# Side-chain changes in a minibinder for a Sphingobium immunity protein

The target is an immunity 53 family protein from Sphingobium.

Target sequence: MTDVGGRLATSCSLYRPATLFLIADICSLVDVGNMIEDNLNWLSQWYLAQCDGDWEHSYGVKIDTLDNPGWTIKINLTDTPMQDIAFERVQHGKIGDDFEEWQRSGSWWVARVEGHSFDVSCGPLDLSSAIGVFRRWVEASA

Starting binder sequence: SPPLSEAEKQEIASKIVAWAFRIGPGPVEKINWLMLDEYLRNKGVLQSDINEILAEAKAQLRAQ

Structure prediction before any mutation:
């Protein structure tokens, strides 16, 4: 379980004394806030790190839209550090009790490793969160 | 969960195809196959049956 619970104020306890400790608490929350994800830039840097003159010619990353609507991301793991790292499949949000009731609004994503491919699909507004699933897996495995 | 009969797999595949037509014409690759896979898995369908169902649905959609 990742530390994605991002709301600034809830872990800042009002029981803390005095302005000096409040300022320190604010600085700590700002540091947690600096972990707010620029996941597109992170994925770009990860992609560049895999480029060795060979991998990017054979494999790579695909991002596309889906008719549901939504997004899909497919990341080829072959010859990357993640190739043989276990991934526990991820399901977030309402996938629905009936596949015909998929949500067009609200947040959802599903992710799985299949063969040597990391596959994630997500809702129309969830592209950054979907990249974040991959990012957190990579960072947890470092 | 027990394996599905051939008739049950065909019925599910046909429902996926009907749903795909209702959301609009488009390339088969634009359908959220990963989500359908996860949906069937959540219903307890064995992975081998899921693979057959989804392959059949894709085949039906491509045959138009």
């Amino acid at each position: 379980m990742t530390d994605v619970g991002g709301r600034l104020a809830t872990s800042c306890s009002l029981y803390r004394p005095a302005t000096l400790f409040l300022i320190a608490d604010i600085c700590s929350l700002v540091d947690v806030g600096n972990m707010i994800e620029d996941n597109l830039n992170w994925l770009s840097q990860w992609y560049l790190a895999q480029c060795d003159g060979d991998w990017e010619h054979s494999y790579g990353v695909k991002i596309d839209t889906l008719d549901n609507p939504g997004w899909t991301i497919k990341i080829n793991l072959t010859d990357t550090p993640m190739q043989d790292i276990a991934f526990e499949r991820v399901q977030h949000g309402k996938i629905g009790d009936d596949f015909e009731e998929w949500q067009r609004s609200g947040s959802w994503w599903v992710a799985r490793v299949e063969g040597h491919s990391f596959d994630v699909s997500c809702g129309p507004l969830d592209l950054s969160s979907a990249i974040g699933v991959f990012r957190r897996w990579v960072e947890a495995s470092a | 969960s027990p394996p599905l009969s051939e008739a049950e797999k065909q019925e599910i595949a046909s429902k996926i195809v009907a749903w795909a037509f209702r959301i609009g014409p488009g390339p088969v690759e634009k359908i959220n196959w990963l989500m359908l896979d996860e949906y069937l898995r959540n219903k307890g369908v064995l992975q081998s049956d899921i693979n057959e169902i989804l392959a059949e649905a894709k085949a039906q959609l491509r045959a138009q």

All structures and binding outcomes here are computed predictions, not assay results.

## Candidate 1

True or false: with P to S at position 25 and M to A at position 35, the binder's predicted binding weakens?

False; it improves, and this becomes the baseline. In the binder's loop, P25 has no steady contact, whereas S25 hydrogen-bonds to target D67, as the neighbouring G26 backbone now does too. In the second helix, the smaller A35 gives up target I95 but still touches W102 and W108. Either change could be responsible.

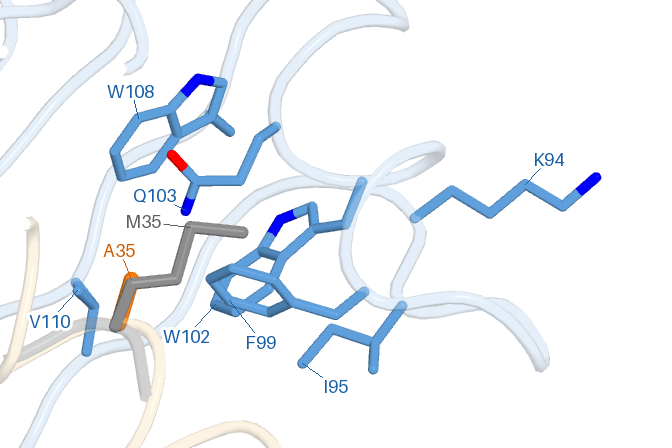
M to A at position 35 near target I95, W102 and W108, with the old side chain gray, the new one orange and target residues blue. Only one of the repeated predictions is pictured each time, with dashes for its possible hydrogen bonds; the text follows the consensus of the predictions, so the two can differ.

## Candidate 2

What is the verdict on L to F at position 36 and K to E at position 43?

Strongly detrimental, by prediction, with no reliable complex emerging. In the baseline's second helix, L36 rests against target F99 and K43 hydrogen-bonds to the target's G96 backbone. A bulkier ring may crowd F99, or glutamate may be repelled by the target's nearby D97 and D98.

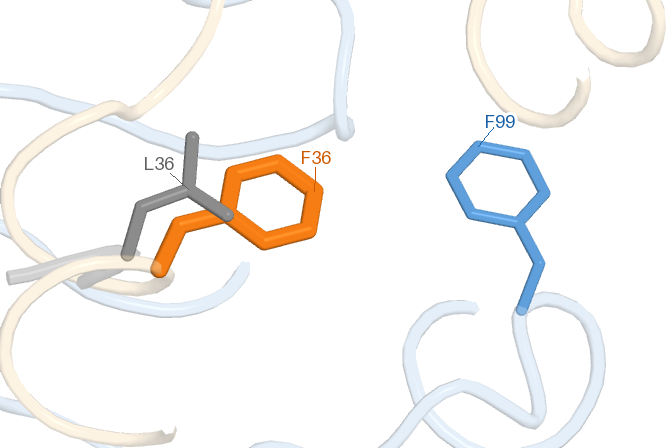
L to F at position 36, beside target F99.

## Candidate 3

Is N to D at position 32 an upgrade or a downgrade?

A predicted upgrade, and the new baseline. This loop residue keeps its contact with target L66 and its hydrogen bond to S121, while its packing against N68 gives way to a backbone hydrogen bond. Binder Y39 also gains packing against target D97. Aspartate is nearly the same shape as asparagine, and its charge may make it a better acceptor for S121.

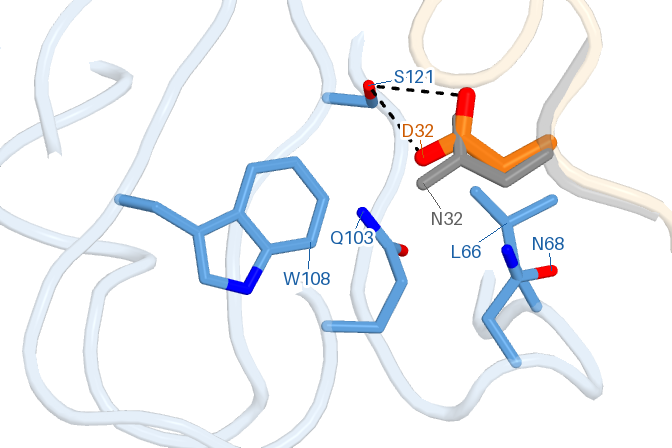
N to D at position 32, with target L66, N68 and S121.

## Candidate 4

True or false: with E to Q at position 38, the binder is expected to bind less well than the baseline?

True, and by a wide margin: its placement becomes uncertain. From the second helix, E38 forms salt bridges with target R89 and R112 and touches Q91 and V110. Glutamine keeps the shape but cannot form those bridges, and may bring its polar group to this site without enough compensation.

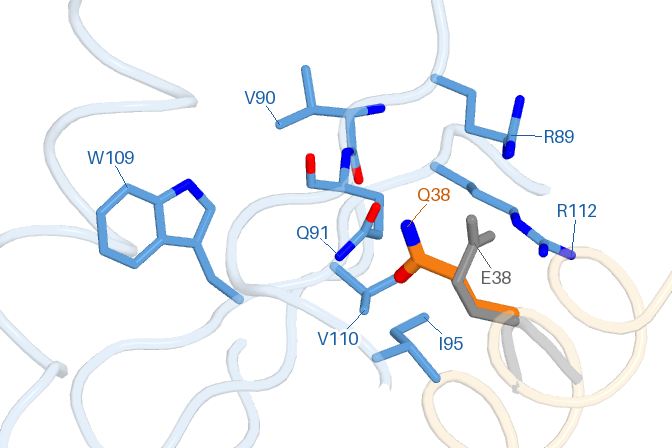
E to Q at position 38, overlaid on the baseline pose near target R89, Q91, V110 and R112.

## Candidate 5

What is the verdict on R to D at position 22 and A to F at position 35?

Detrimental in the prediction. In the first helix, R22's salt bridge with target E100 is replaced by two negative charges side by side. F35 adds target V110 to alanine's contacts with F99, W102 and W108, but binder E38 and Y39 lose some packing. Repulsion, crowding or both could explain the decline.

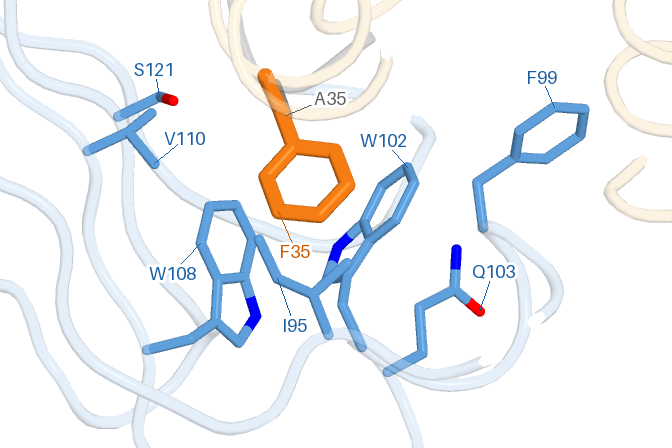
A to F at position 35, among target F99, W102, W108 and V110.

## Candidate 6

Is F to M at position 21 with Y to F at position 39 an upgrade or a downgrade?

Neither; it is a predicted sideways move, and the baseline stays. Neither residue at position 21 touches the target steadily. In the second helix, F39 loses tyrosine's hydrogen bond to the target's D97 backbone but still lies against I95, D97, D98, F99 and W102. The ring seems to matter more than the hydroxyl.

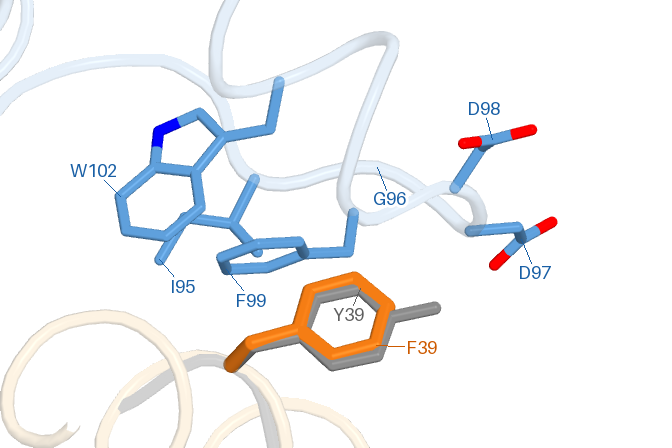
Y to F at position 39, with target I95, D97, D98, F99 and W102.

## Candidate 7

True or false: with L to S at position 34, predicted binding falls below the baseline's?

True, far below, and the model cannot place the binder with confidence. L34, in the second helix, nestles against V110, R112, D119 and V120 on the target's strands. Small, polar serine probably leaves that surface uncovered and forfeits the hydrophobic packing.

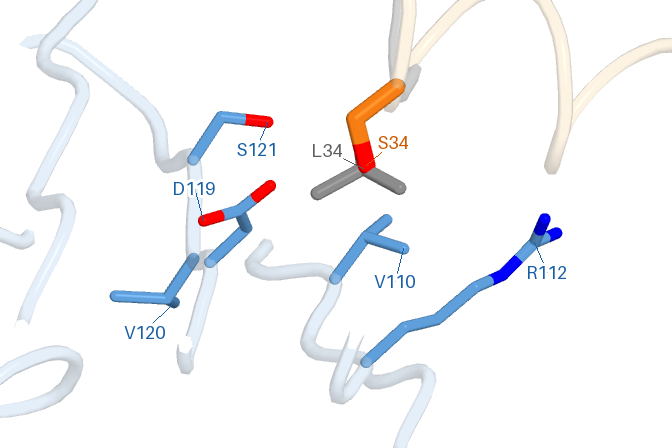
L to S at position 34, overlaid on the baseline pose near target V110, R112, D119 and V120.

## Candidate 8

What is the verdict on S to D at position 25 and Y to F at position 39?

Predicted to be very detrimental, leaving no dependable binding arrangement. F39 was tolerated in candidate 6, so suspicion falls on position 25. There, serine hydrogen-bonds to target D67, whereas aspartate would bring a second negative charge and lack a side-chain hydrogen to donate.

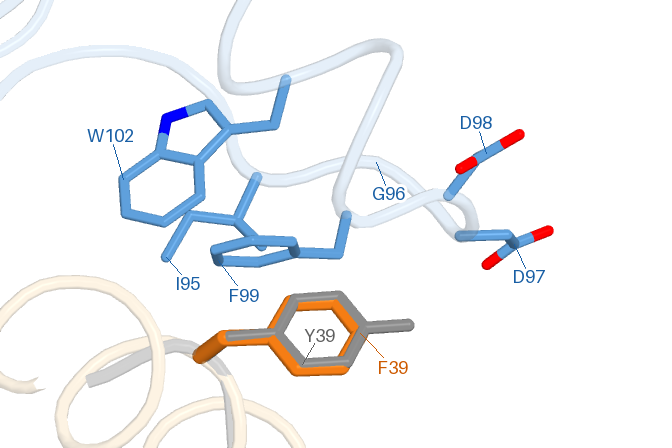
Y to F at position 39, overlaid on the baseline pose near target I95, D97, F99 and W102.

## Candidate 9

Is G to N at position 26 an upgrade or a downgrade?

A predicted downgrade. Both residues make the same backbone hydrogen bond to target D67, so the contacts do not explain it. Glycine's flexibility may simply suit this loop.

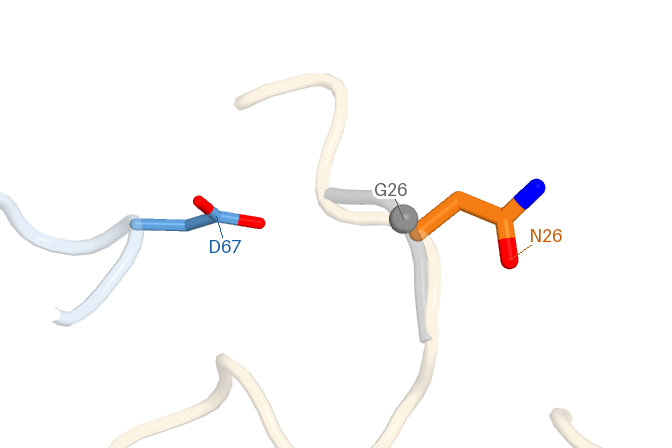
G to N at position 26, beside target D67.

## Candidate 10

True or false: with D to L at position 32 and L to M at position 36, the binder is expected to bind less well?

True, much less well, with no clear docking position. Leucine's side chain cannot replace D32's hydrogen bond to target S121, which seems the harsher loss. Methionine stays hydrophobic but may fit target F99 differently from L36, so it cannot be cleared.

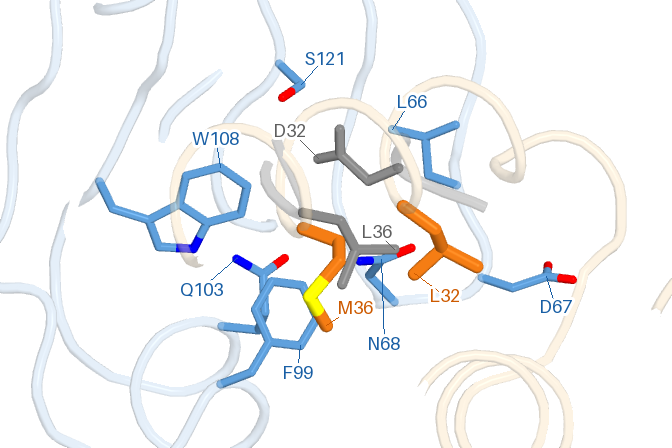
D to L at position 32 and L to M at position 36, overlaid on the baseline pose near target L66, N68, F99 and S121.

## Candidate 11

What is the verdict on P to K at position 27 and Y to F at position 39?

Beneficial, by prediction, and both enter the baseline. F39 again keeps the ring's packing without the hydrogen bond, while loop position 27 has no steady target contact before or after. Binder D32 gains packing against target N68 as W19 loses it, and S25 loses packing against D67. Candidate 6's tie hints that K27 helps, perhaps through loop shape or attraction to the acidic target, but the contacts offer no clear reason.

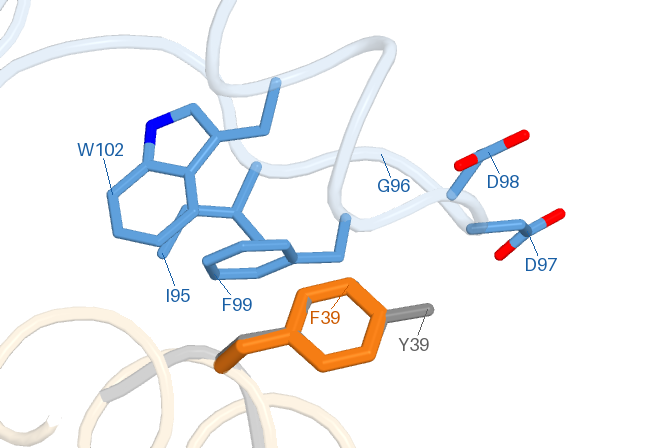
Y to F at position 39, among target I95, D97, D98, F99 and W102.

## Candidate 12

Is I to S at position 23 with I to E at position 31 an upgrade or a downgrade?

A large predicted downgrade, without a trustworthy complex. I23, in the first helix, leans on target D67, while I31 in the loop only grazes L66. Replacing both with polar residues may cost interface packing or loosen the binder's own fold.

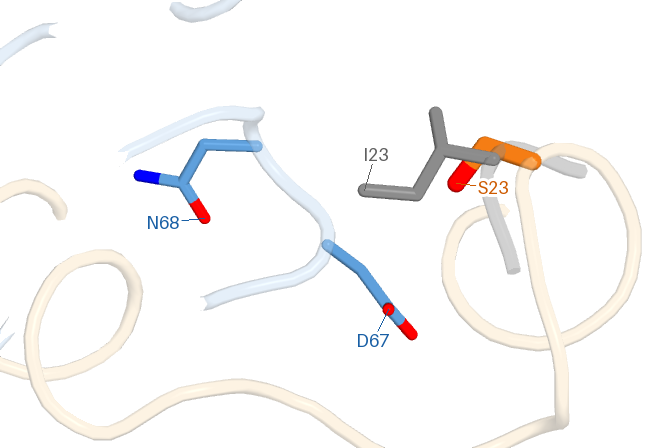
I to S at position 23, overlaid on the baseline pose near target D67 and N68.

## Candidate 13

True or false: with K to E at position 30 and F to Q at position 39, predicted binding weakens?

True, drastically, and the binder finds no convincing position. In the loop, K30 forms a salt bridge with target D64 and hydrogen bonds with T65 and the D67 backbone; glutamate would probably repel D64. Glutamine at 39 removes the ring lying against target I95, F99 and W102. Either loss might suffice.

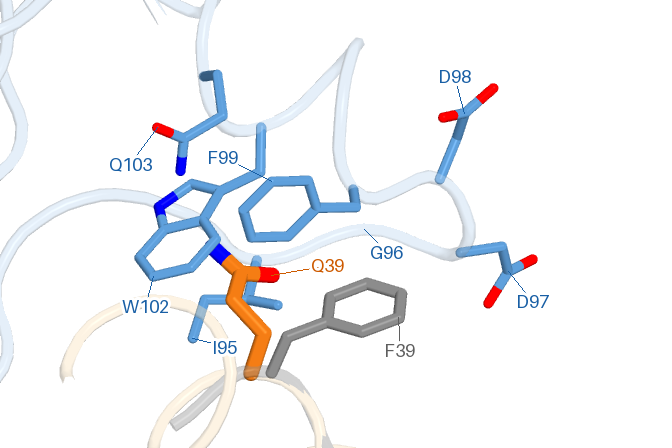
F to Q at position 39, overlaid on the baseline pose near target I95, F99 and W102.

## Candidate 14

What is the verdict on E to T at position 29 and R to N at position 41?

Severely detrimental in the prediction, with the docking left unresolved. E29, in the loop, only brushes target L66. R41, in the second helix, lies against target R89 despite their like charges. These contacts explain little, though asparagine could lose that packing and is less suited to helices.

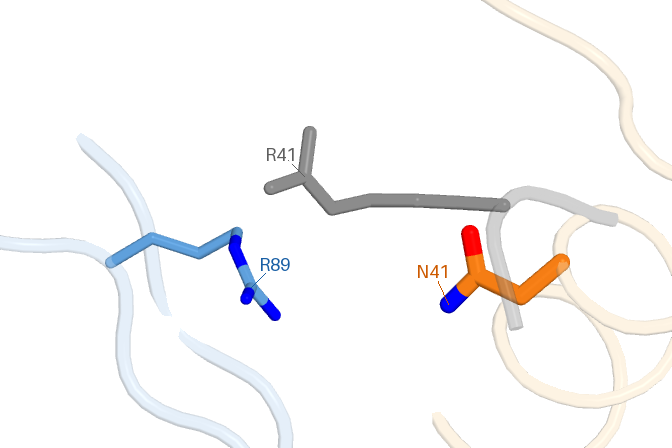
R to N at position 41, overlaid on the baseline pose near target R89.

## Candidate 15

Is K to M at position 30 an upgrade or a downgrade?

A steep predicted downgrade, again with uncertain placement. Methionine keeps a long, flexible chain but lacks the charged tip that pairs with target D64 and can hydrogen-bond to T65. This lone change suggests that the tip is what anchors K30.

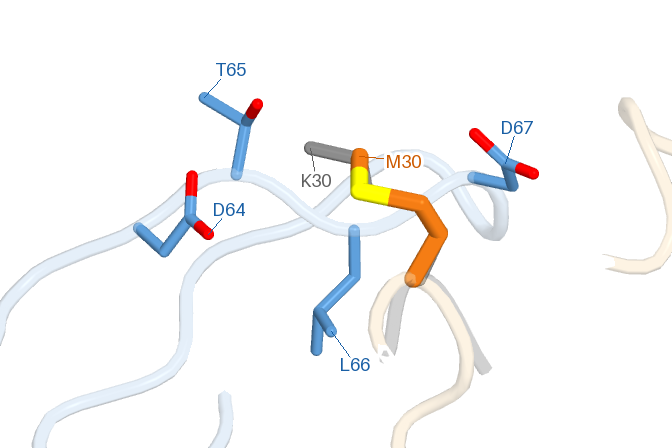
K to M at position 30, overlaid on the baseline pose near target D64, T65 and D67.

## Candidate 16

True or false: with R to K at position 22 and E to V at position 38, the binder is expected to bind less well?

False; predicted binding is about the same, and the baseline stays. K22 preserves the salt bridge with target E100. V38 loses the bridge to target R89 but keeps Q91 and V110 and adds W102. Binder W19 and N42 gain hydrogen bonds to target E100 and Q91, respectively. Extra packing and these bonds may offset the lost charge in a way glutamine could not in candidate 4.

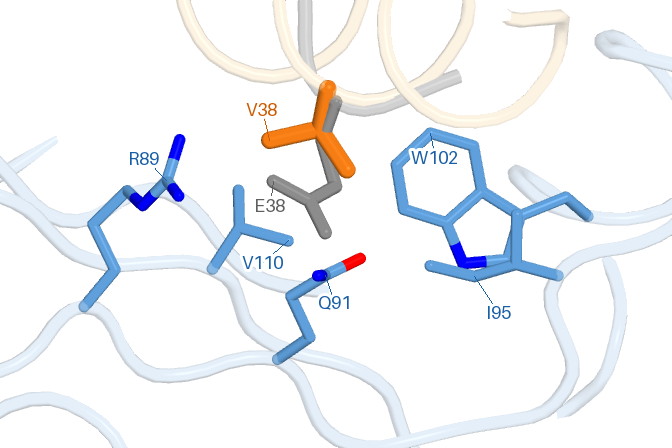
E to V at position 38, with target R89, Q91, W102 and V110.

## Candidate 17

What is the verdict on W to R at position 19 and L to A at position 36?

Predicted to be highly detrimental, with no credible complex. W19, in the first helix, covers target F99 and E100, and L36 also meets F99. Arginine and alanine probably strip hydrophobic cover from that ring, though their separate effects are unknown.

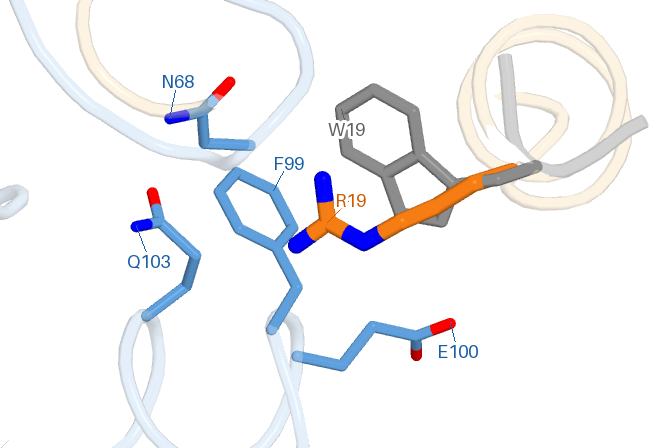
W to R at position 19, overlaid on the baseline pose near target F99 and E100.

## The final design and what the target wants

The best design is candidate 11, which carries S25, K27, D32, A35 and F39. It has a confidently modelled interface and is predicted to bind far better than the start.

Final binder sequence: SPPLSEAEKQEIASKIVAWAFRIGSGKVEKIDWLALDEFLRNKGVLQSDINEILAEAKAQLRAQ

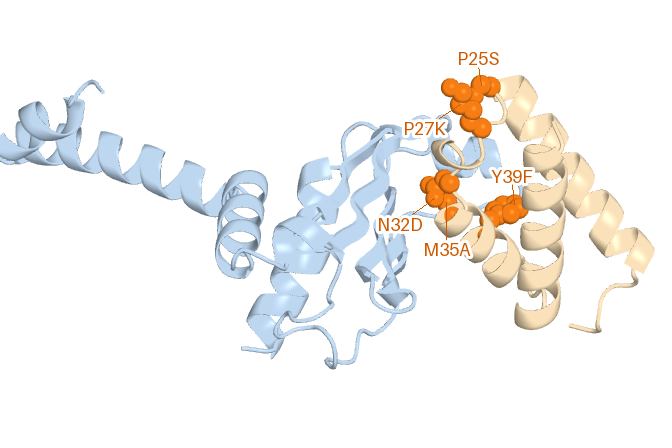
The whole final complex, with the target pale blue, the binder pale orange and side chains that differ from the start as orange spheres.

The predictions favor hydrophobic packing in two places: binder L34 against the target strands around V110, and W19, A35, L36 and a ring at 39 around target F99 and W102. Small alanine is enough at 35, and the ring at 39 needs no hydroxyl.

Around these, they favor matched polar partners: lysine at binder position 30 for target D64 and T65, aspartate at 32 for S121, serine at 25 near D67, and arginine or lysine at 22 for E100. Position 38 suits glutamate facing target R89, or possibly valine.

The clearest things to avoid, each tested alone, are serine at 34, glutamine at 38, methionine at 30 and, less severely, asparagine at 26. Paired changes also suggest keeping binder I23, I31 and L36, and keeping acidic side chains away from the target's D64, D67, D97 and E100.